# Substitutions in a minibinder against a short-chain dehydrogenase

The target was a short-chain dehydrogenase from Gammaproteobacteria.

Target sequence: MSMLPGFALPEDLLCVSQDAEAGLPIDAITCALDRADSVLMLLEDHLDGDKPLLSNRVLSSVIWDVRGTLGLIKTLAMYGDASSVPMGQKGGAL

Starting binder: SAELRALGLLHLEIVRQILEKGRKALANVAPETEVEVPVQIEKGVTLIARPNKAQWAKLRRQYDRHYGD

Computed backbone of the complex, before any changes:
């Protein structure tokens, strides 16, 4: 059991705007994926080199960033699912 | 720290917007009242953060822990 606050991610506070276009926001999702991958690639390059080890604080912050970005991707995906045009919204749609 | 800010972290960009915009929006509201804070990311989708004062303060502590000097 964690006794430390602060493991909540900023995406707990986020939602997609009610004014946003319906549907899966693919461009935003791919952007978020590319950003997370770029951060991990930089981390990987650092570990492959002769550079000093990252401090625990820096490593923790990079992990926090990637976890937050994954949470954002989930939020965007759930928005896409929830905002797709359901069959019941269209009269006579089957 | 300056090193983390130089990495272009998406999370940092989001947190900074919530903290800056939220501080102004929360200045004169009741502690439990949520405000809507627009958050922009690179590809144009508009996100909304809905912090109250306690949530803003918690996020500020997280920001200071991870990204502060």
């Amino acid at each position: 059991m964690s006794m430390l606050p602060g493991f909540a991610l900023p995406e707990d506070l986020l939602c997609v705007s009610q004014d946003a276009e319906a549907g899966l926001p693919i461009d935003a999702i791919t952007c978020a994926l590319d950003r997370a991958d770029s951060v991990l690639m930089l981390l990987e390059d650092h570990l492959d080199g002769d550079k000093p080890l990252l401090s625990n604080r820096v490593l923790s912050s990079v992990i926090w960033d990637v976890r937050g970005t994954l949470g954002l991707i989930k939020t965007l995906a759930m928005y896409g699912d929830a905002s797709s045009v359901p069959m019941g919204q269209k009269g006579g749609a089957l | 720290s300056a090193e983390l800010r130089a990495l272009g972290l998406l999370h940092l960009e989001i947190v900074r917007q919530i903290l800056e915009k939220g501080r102004k929006a929360l200045a004169n509201v009741a502690p439990e009242t949520e405000v809507e804070v627009p958050v922009q990311i690179e590809k144009g989708v508009t996100l909304i953060a809905r912090p109250n004062k306690a949530q803003w303060a918690k996020l500020r502590r997280q920001y200071d822990r991870h990204y502060g000097d």

All structures, and all gains, losses and ties in binding, were computed rather than measured.

## Tryptophan in place of Glu42

Once tryptophan stood in place of the binder's Glu42, the predicted interaction stayed about as strong as before. The larger loop residue kept target Cys31 and reached target Ala28, Ala32 and Arg35. However, binder Glu13 lost its salt bridge to that arginine, possibly cancelling the gain. The starting binder remained the template, the best design so far.

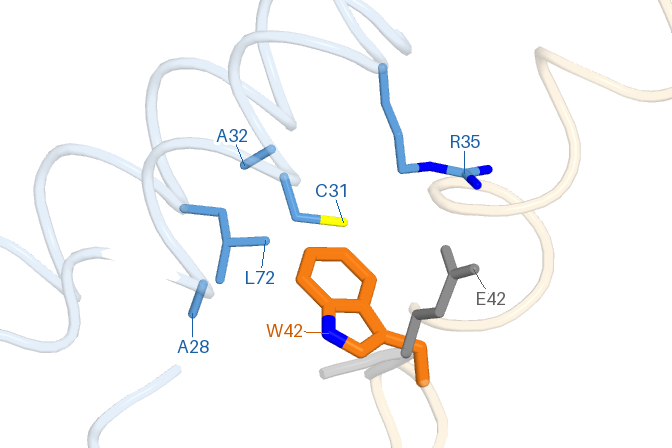
Tryptophan (orange) in place of Glu42 (gray), with target Ala28, Cys31, Ala32 and Arg35 (blue). Throughout, dashed lines are the polar contacts of just the one model drawn; a bond that most other predictions lack is treated as absent in the text.

## Proline in place of Glu42

With proline in place of Glu42, predicted affinity rose above the template's. Either residue lay against target Cys31, but binder Ile41 now met target Leu72 and Leu76. Proline restricts the backbone and may have shaped the loop to present its neighbour. This candidate became the template.

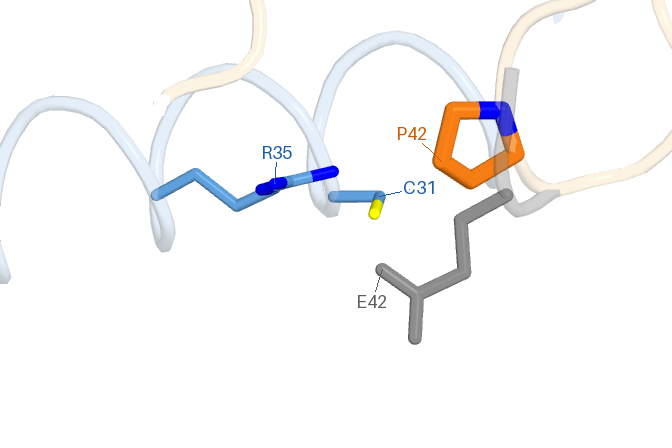
Proline in place of Glu42, with target Cys31 and Arg35.

## Aspartate in place of Leu9, tryptophan in place of Lys58

The computed effect of this pair on binding was neutral. Binder Asp9 gave up target Val39 and put a negative charge beside target Asp65. In the third helix, Trp58 traded target Phe7 for target Met3, Ala8 and Leu9. New packing may have offset repulsion, and neither substitution was kept.

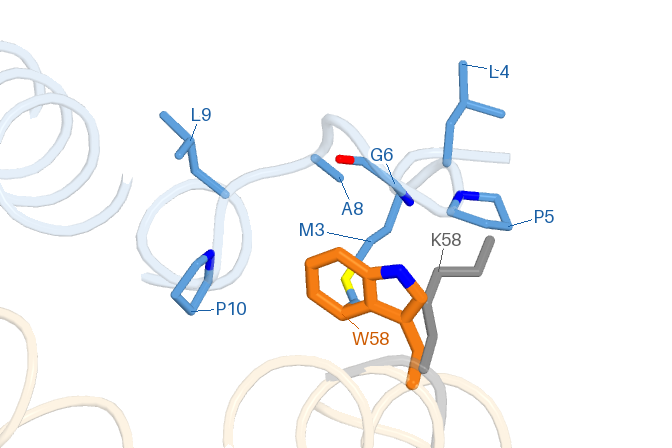
Tryptophan in place of Lys58, with target Met3, Ala8 and Leu9.

## Glycine in place of Lys43, threonine in place of Asp64

These substitutions appeared to leave predicted binding unchanged. Glycine largely withdrew from target Asp27, Ala28 and Cys31, while threonine lost a marginal contact with target Arg57. Neither original side chain seemed essential, though the template kept both.

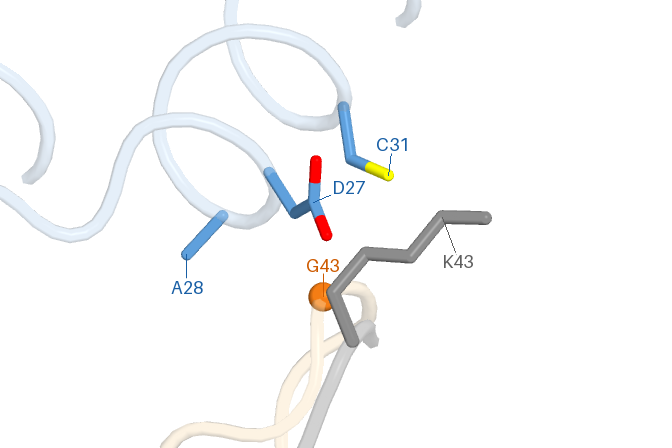
Glycine in place of Lys43, with target Asp27, Ala28 and Cys31.

## Phenylalanine in place of Leu9, glutamate in place of His66

This candidate was predicted to bind about as well as the template. Like leucine, Phe9 covered target Val39 and Asp65. Glu66 hydrogen-bonded to target Ser60 and Ser61 and stayed against target Trp64, apparently filling much of histidine's role. The template stood.

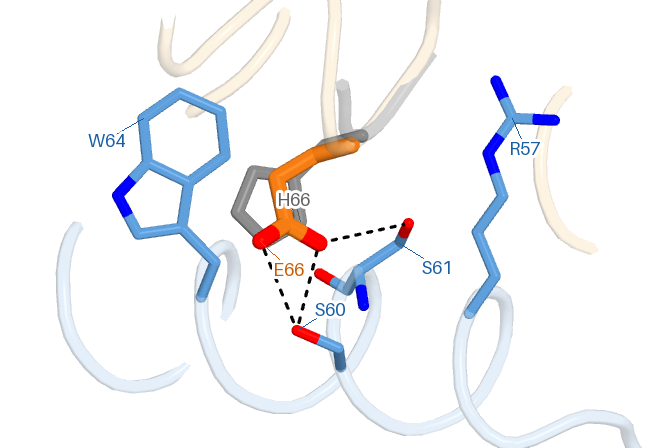
Glutamate in place of His66, with target Ser60, Ser61 and Trp64.

## Tyrosine in place of Leu9, glutamine in place of Asp64

Once both substitutions were made, modelled binding was preserved. Tyr9 retained leucine's partners and added target Ser61, and Gln64 made a backbone hydrogen bond to target Arg57. The extra contacts brought no evident benefit, and the pair was set aside.

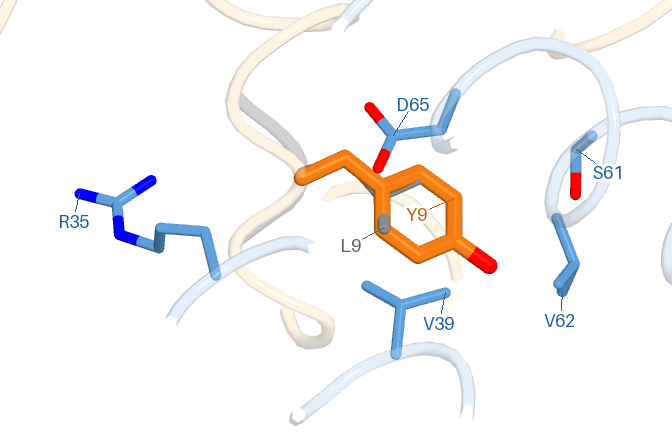
Tyrosine in place of Leu9, with target Val39, Ser61 and Asp65.

## Methionine in place of Ile18, proline in place of Val45

This candidate's predicted affinity rose far above the template's. In the second helix, Ile18 had only grazed target Pro10 and Leu14, whereas the longer, flexible methionine settled against both and target Leu13. Loop position 45 shifted from target Ala28 to target Val16 and Leu76, and binder Lys43 formed a main-chain hydrogen bond with that alanine. Better hydrophobic fit at either site could explain the gain. Both substitutions entered the template.

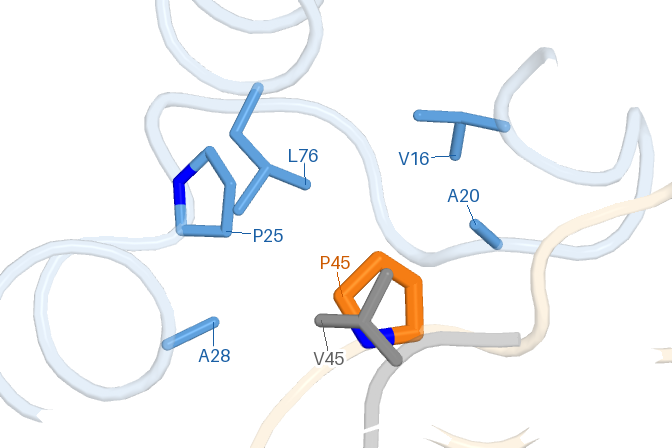
Proline in place of Val45, with target Val16, Ala28 and Leu76.

## Histidine in place of Leu10, serine in place of Leu47

The predicted effect on binding, judged against the template, was a large reduction. Binder Leu10 had rested on target Ala32 and Arg35, and strand residue Leu47 on target Leu14 and Val16. The candidate could not be placed reliably on the target, so lost hydrophobic packing was only a plausible cause. It was dropped.

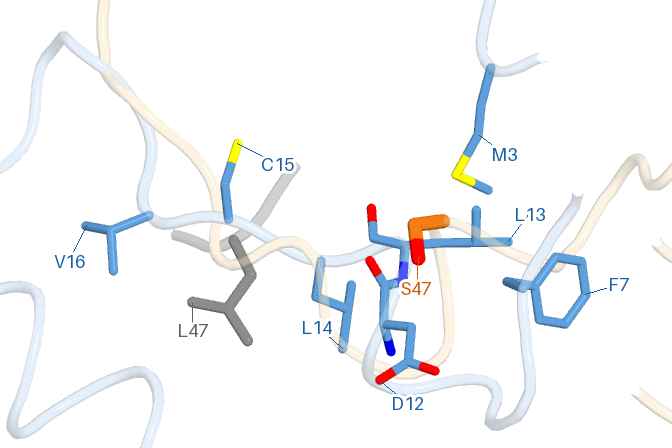
Serine in place of Leu47, overlaid on the template's pose, with target Leu14, Cys15 and Val16.

## Glutamine in place of Leu9, phenylalanine in place of Leu12

This pair appeared to have no effect on computed binding. Gln9 kept target Asp65 but released target Val39, and Phe12 only brushed that aspartate, losing a backbone hydrogen bond. Both positions seemed tolerant, and the template was unchanged.

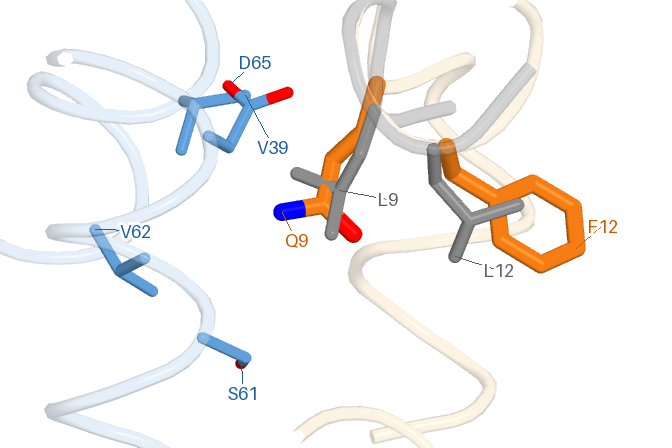
Glutamine in place of Leu9 and phenylalanine in place of Leu12, with target Val39 and Asp65.

## Alanine in place of Leu12, phenylalanine in place of Pro51

Here the prediction was better binding. Ala12 preserved the backbone hydrogen bond to target Asp65, which needs no large side chain. In the second strand, Phe51 reached target Leu13, where proline had made no lasting contact. That nonpolar contact may have helped, although neither substitution was tested alone. Both were carried forward.

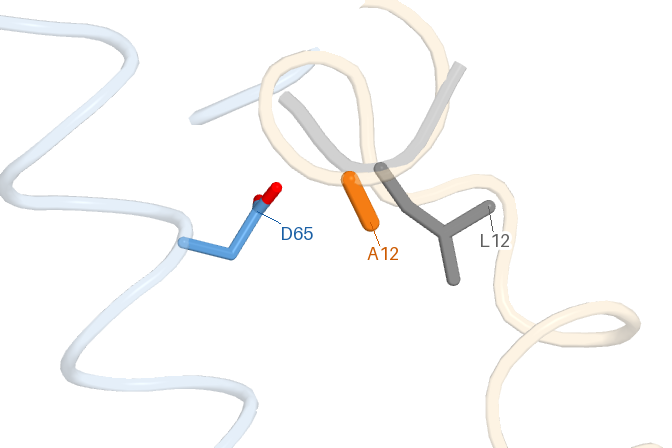
Alanine in place of Leu12, with target Asp65.

## Phenylalanine in place of Leu10, tyrosine in place of Ile14

Once these aromatics entered the second helix, the predicted interaction was severely undermined. Phe10 added target Thr69 and Leu72, and Tyr14, replacing a loosely engaged isoleucine, hydrogen-bonded to target Glu11. Yet binder His11 and Ala12 lost their backbone hydrogen bonds to target Asp65, suggesting that the bulk displaced the helix. Neither was kept.

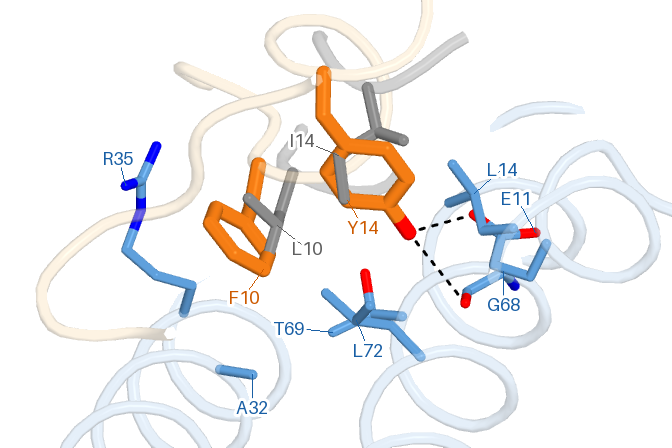
Phenylalanine in place of Leu10 and tyrosine in place of Ile14, with target Glu11, Thr69 and Leu72.

## Tyrosine in place of Val15

With tyrosine in place of Val15, expected affinity sank far below the template's. The ring kept target Pro10 and hydrogen-bonded to target Trp64, but binder Ala12 lost its backbone bond to target Asp65. This face of the helix probably had little spare room, and valine stayed.

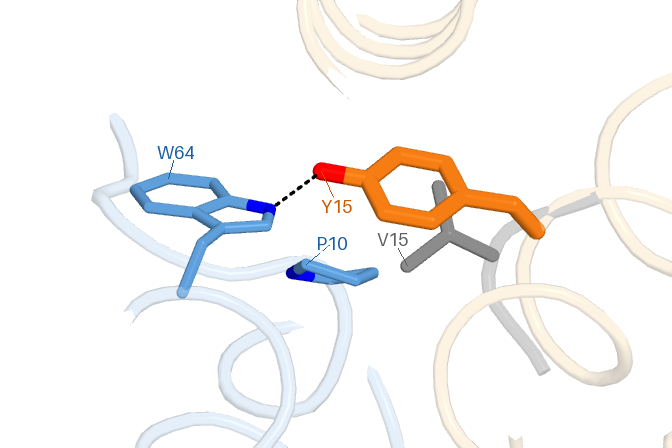
Tyrosine in place of Val15, with target Pro10 and Trp64.

## Serine in place of Leu47, tyrosine in place of Gly68

The modelled effect of this pair was a reduction in binding. Small, polar Ser47 scarcely reached target Leu14 and Val16, which leucine had covered. Near the binder's end, Tyr68 leaned on target Arg57 instead of bonding to it through the backbone. Either change could have been costly, and both were discarded.

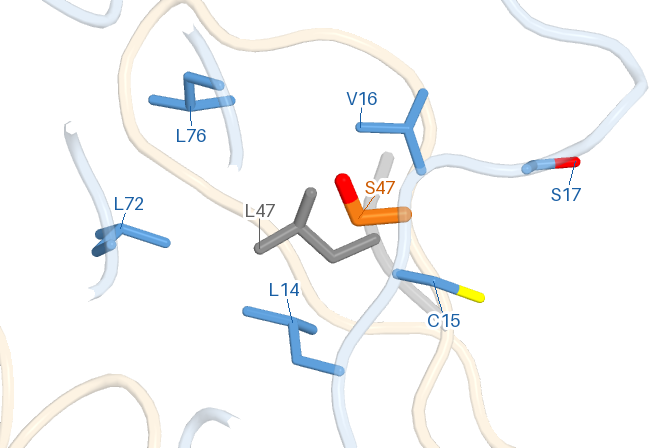
Serine in place of Leu47, with target Leu14, Cys15, Val16 and Ser17.

## Lysine in place of Leu10, serine in place of Val39

These substitutions appeared to impair predicted binding greatly. Lys10 lost target Ala32 and remained beside target Arg35, also positively charged. In the binder's first strand, Ser39 let go of target Leu14. Weaker nonpolar packing was a likely cause, and the template stood.

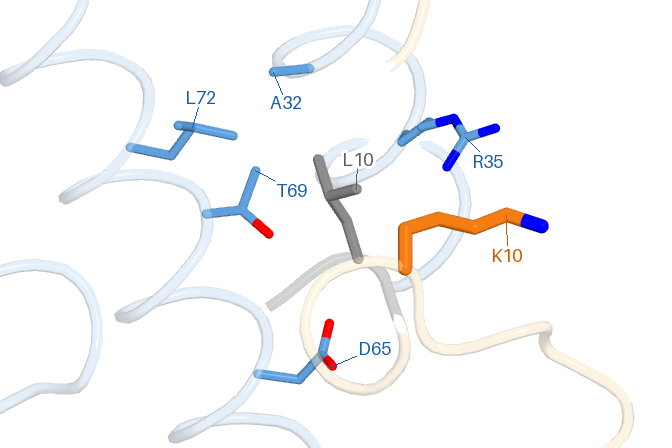
Lysine in place of Leu10, with target Ala32 and Arg35.

## Threonine in place of Asn52

For threonine in place of Asn52, the prediction was much the same binding. Neither residue engaged the target consistently from this loop, which probably explained the tie. Asparagine was retained.

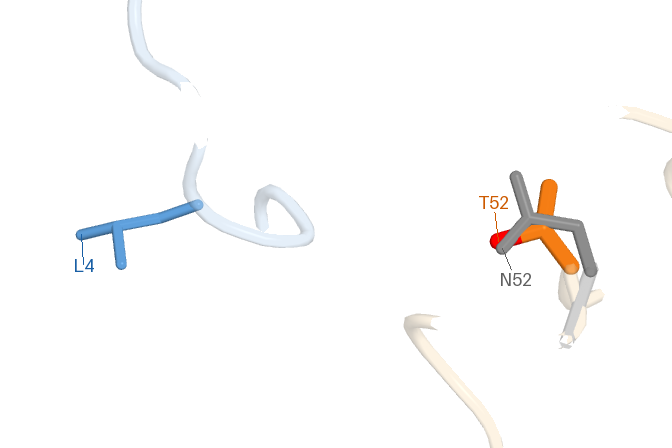
Threonine in place of Asn52, with target Leu4.

## Phenylalanine in place of Leu7

Once phenylalanine was in place of Leu7, the computed interaction held level. The ring, in the first helix, kept target Leu42 and added target Leu43 and Val62. Binder Phe51 lost target Leu13, perhaps balancing this. The template kept leucine.

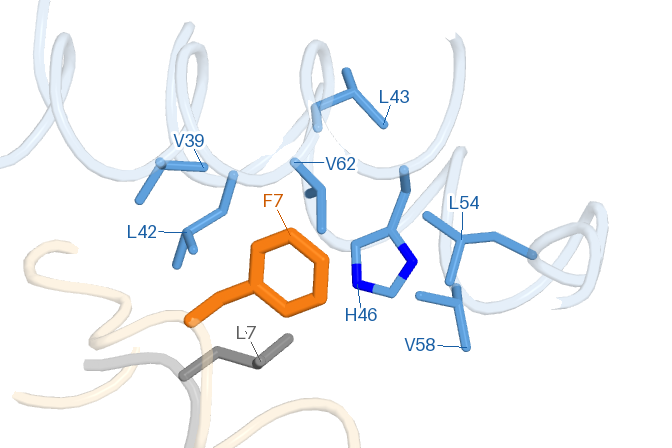
Phenylalanine in place of Leu7, with target Leu42, Leu43 and Val62.

## Phenylalanine in place of His11

With phenylalanine in place of His11, predicted affinity fell far below the template's. The new ring still met target Pro10, Asp65 and Gly68, but lost target Trp64 and the hydrogen bond to target Glu11. Histidine's polar nitrogens probably suited this acidic neighbourhood better, and it stayed.

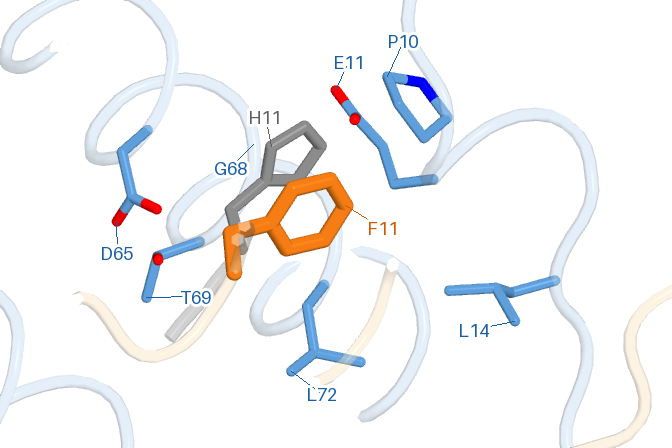
Phenylalanine in place of His11, with target Pro10, Glu11, Asp65 and Gly68.

## Glutamine in place of Leu10, leucine in place of His66

The computed effect on binding was a large reduction. Gln10 kept target Arg35 but lost target Ala32, while Leu66 preserved histidine's contacts with target Ser61 and Trp64. This pointed toward position 10 without isolating it. The pair was not adopted.

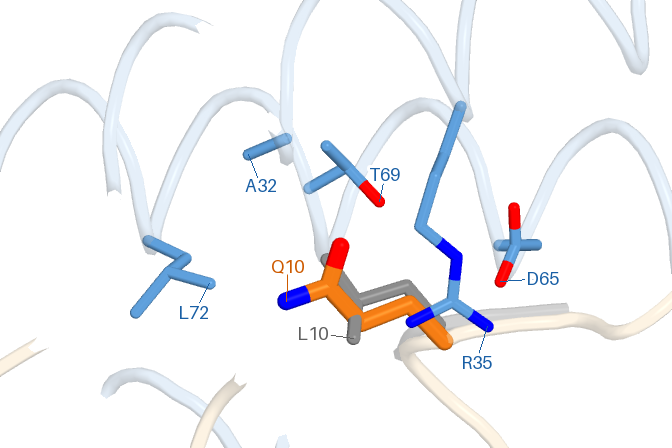
Glutamine in place of Leu10, with target Ala32, Arg35 and Asp65.

## The resulting design

The best candidate carried Ala12, Met18, Pro42, Pro45 and Phe51, and was predicted to bind far better than the start.

Final sequence: SAELRALGLLHAEIVRQMLEKGRKALANVAPETEVEVPVQIPKGPTLIARFNKAQWAKLRRQYDRHYGD

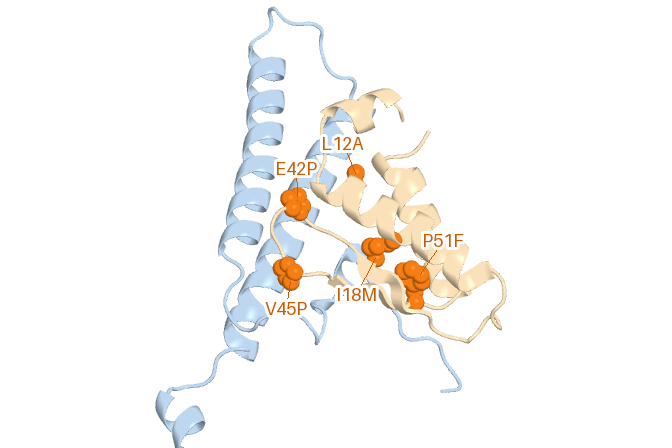
The final complex, with the target pale blue, the binder pale orange and the substituted side chains as orange spheres.

The predictions favored a closely fitted second helix: leucine at binder position 10 against target Ala32 and Arg35, histidine at 11 near target Glu11 and Asp65, and compact valine at 15 against target Pro10. They also favored nonpolar side chains at binder positions 18, 39, 47 and 51 along target Leu13, Leu14 and Val16, where the binder's second strand paired with the target backbone, and prolines at loop positions 42 and 45. Of these, only positions 11, 15 and 42 were tested singly.

Binder positions 7, 9 and 52 tolerated the changes tried. The predictions argued against polar residues at 10 or 47, tyrosine at 15 and phenylalanine at 11, and against adding bulk to the second helix at the cost of its backbone hydrogen bonds to target Asp65.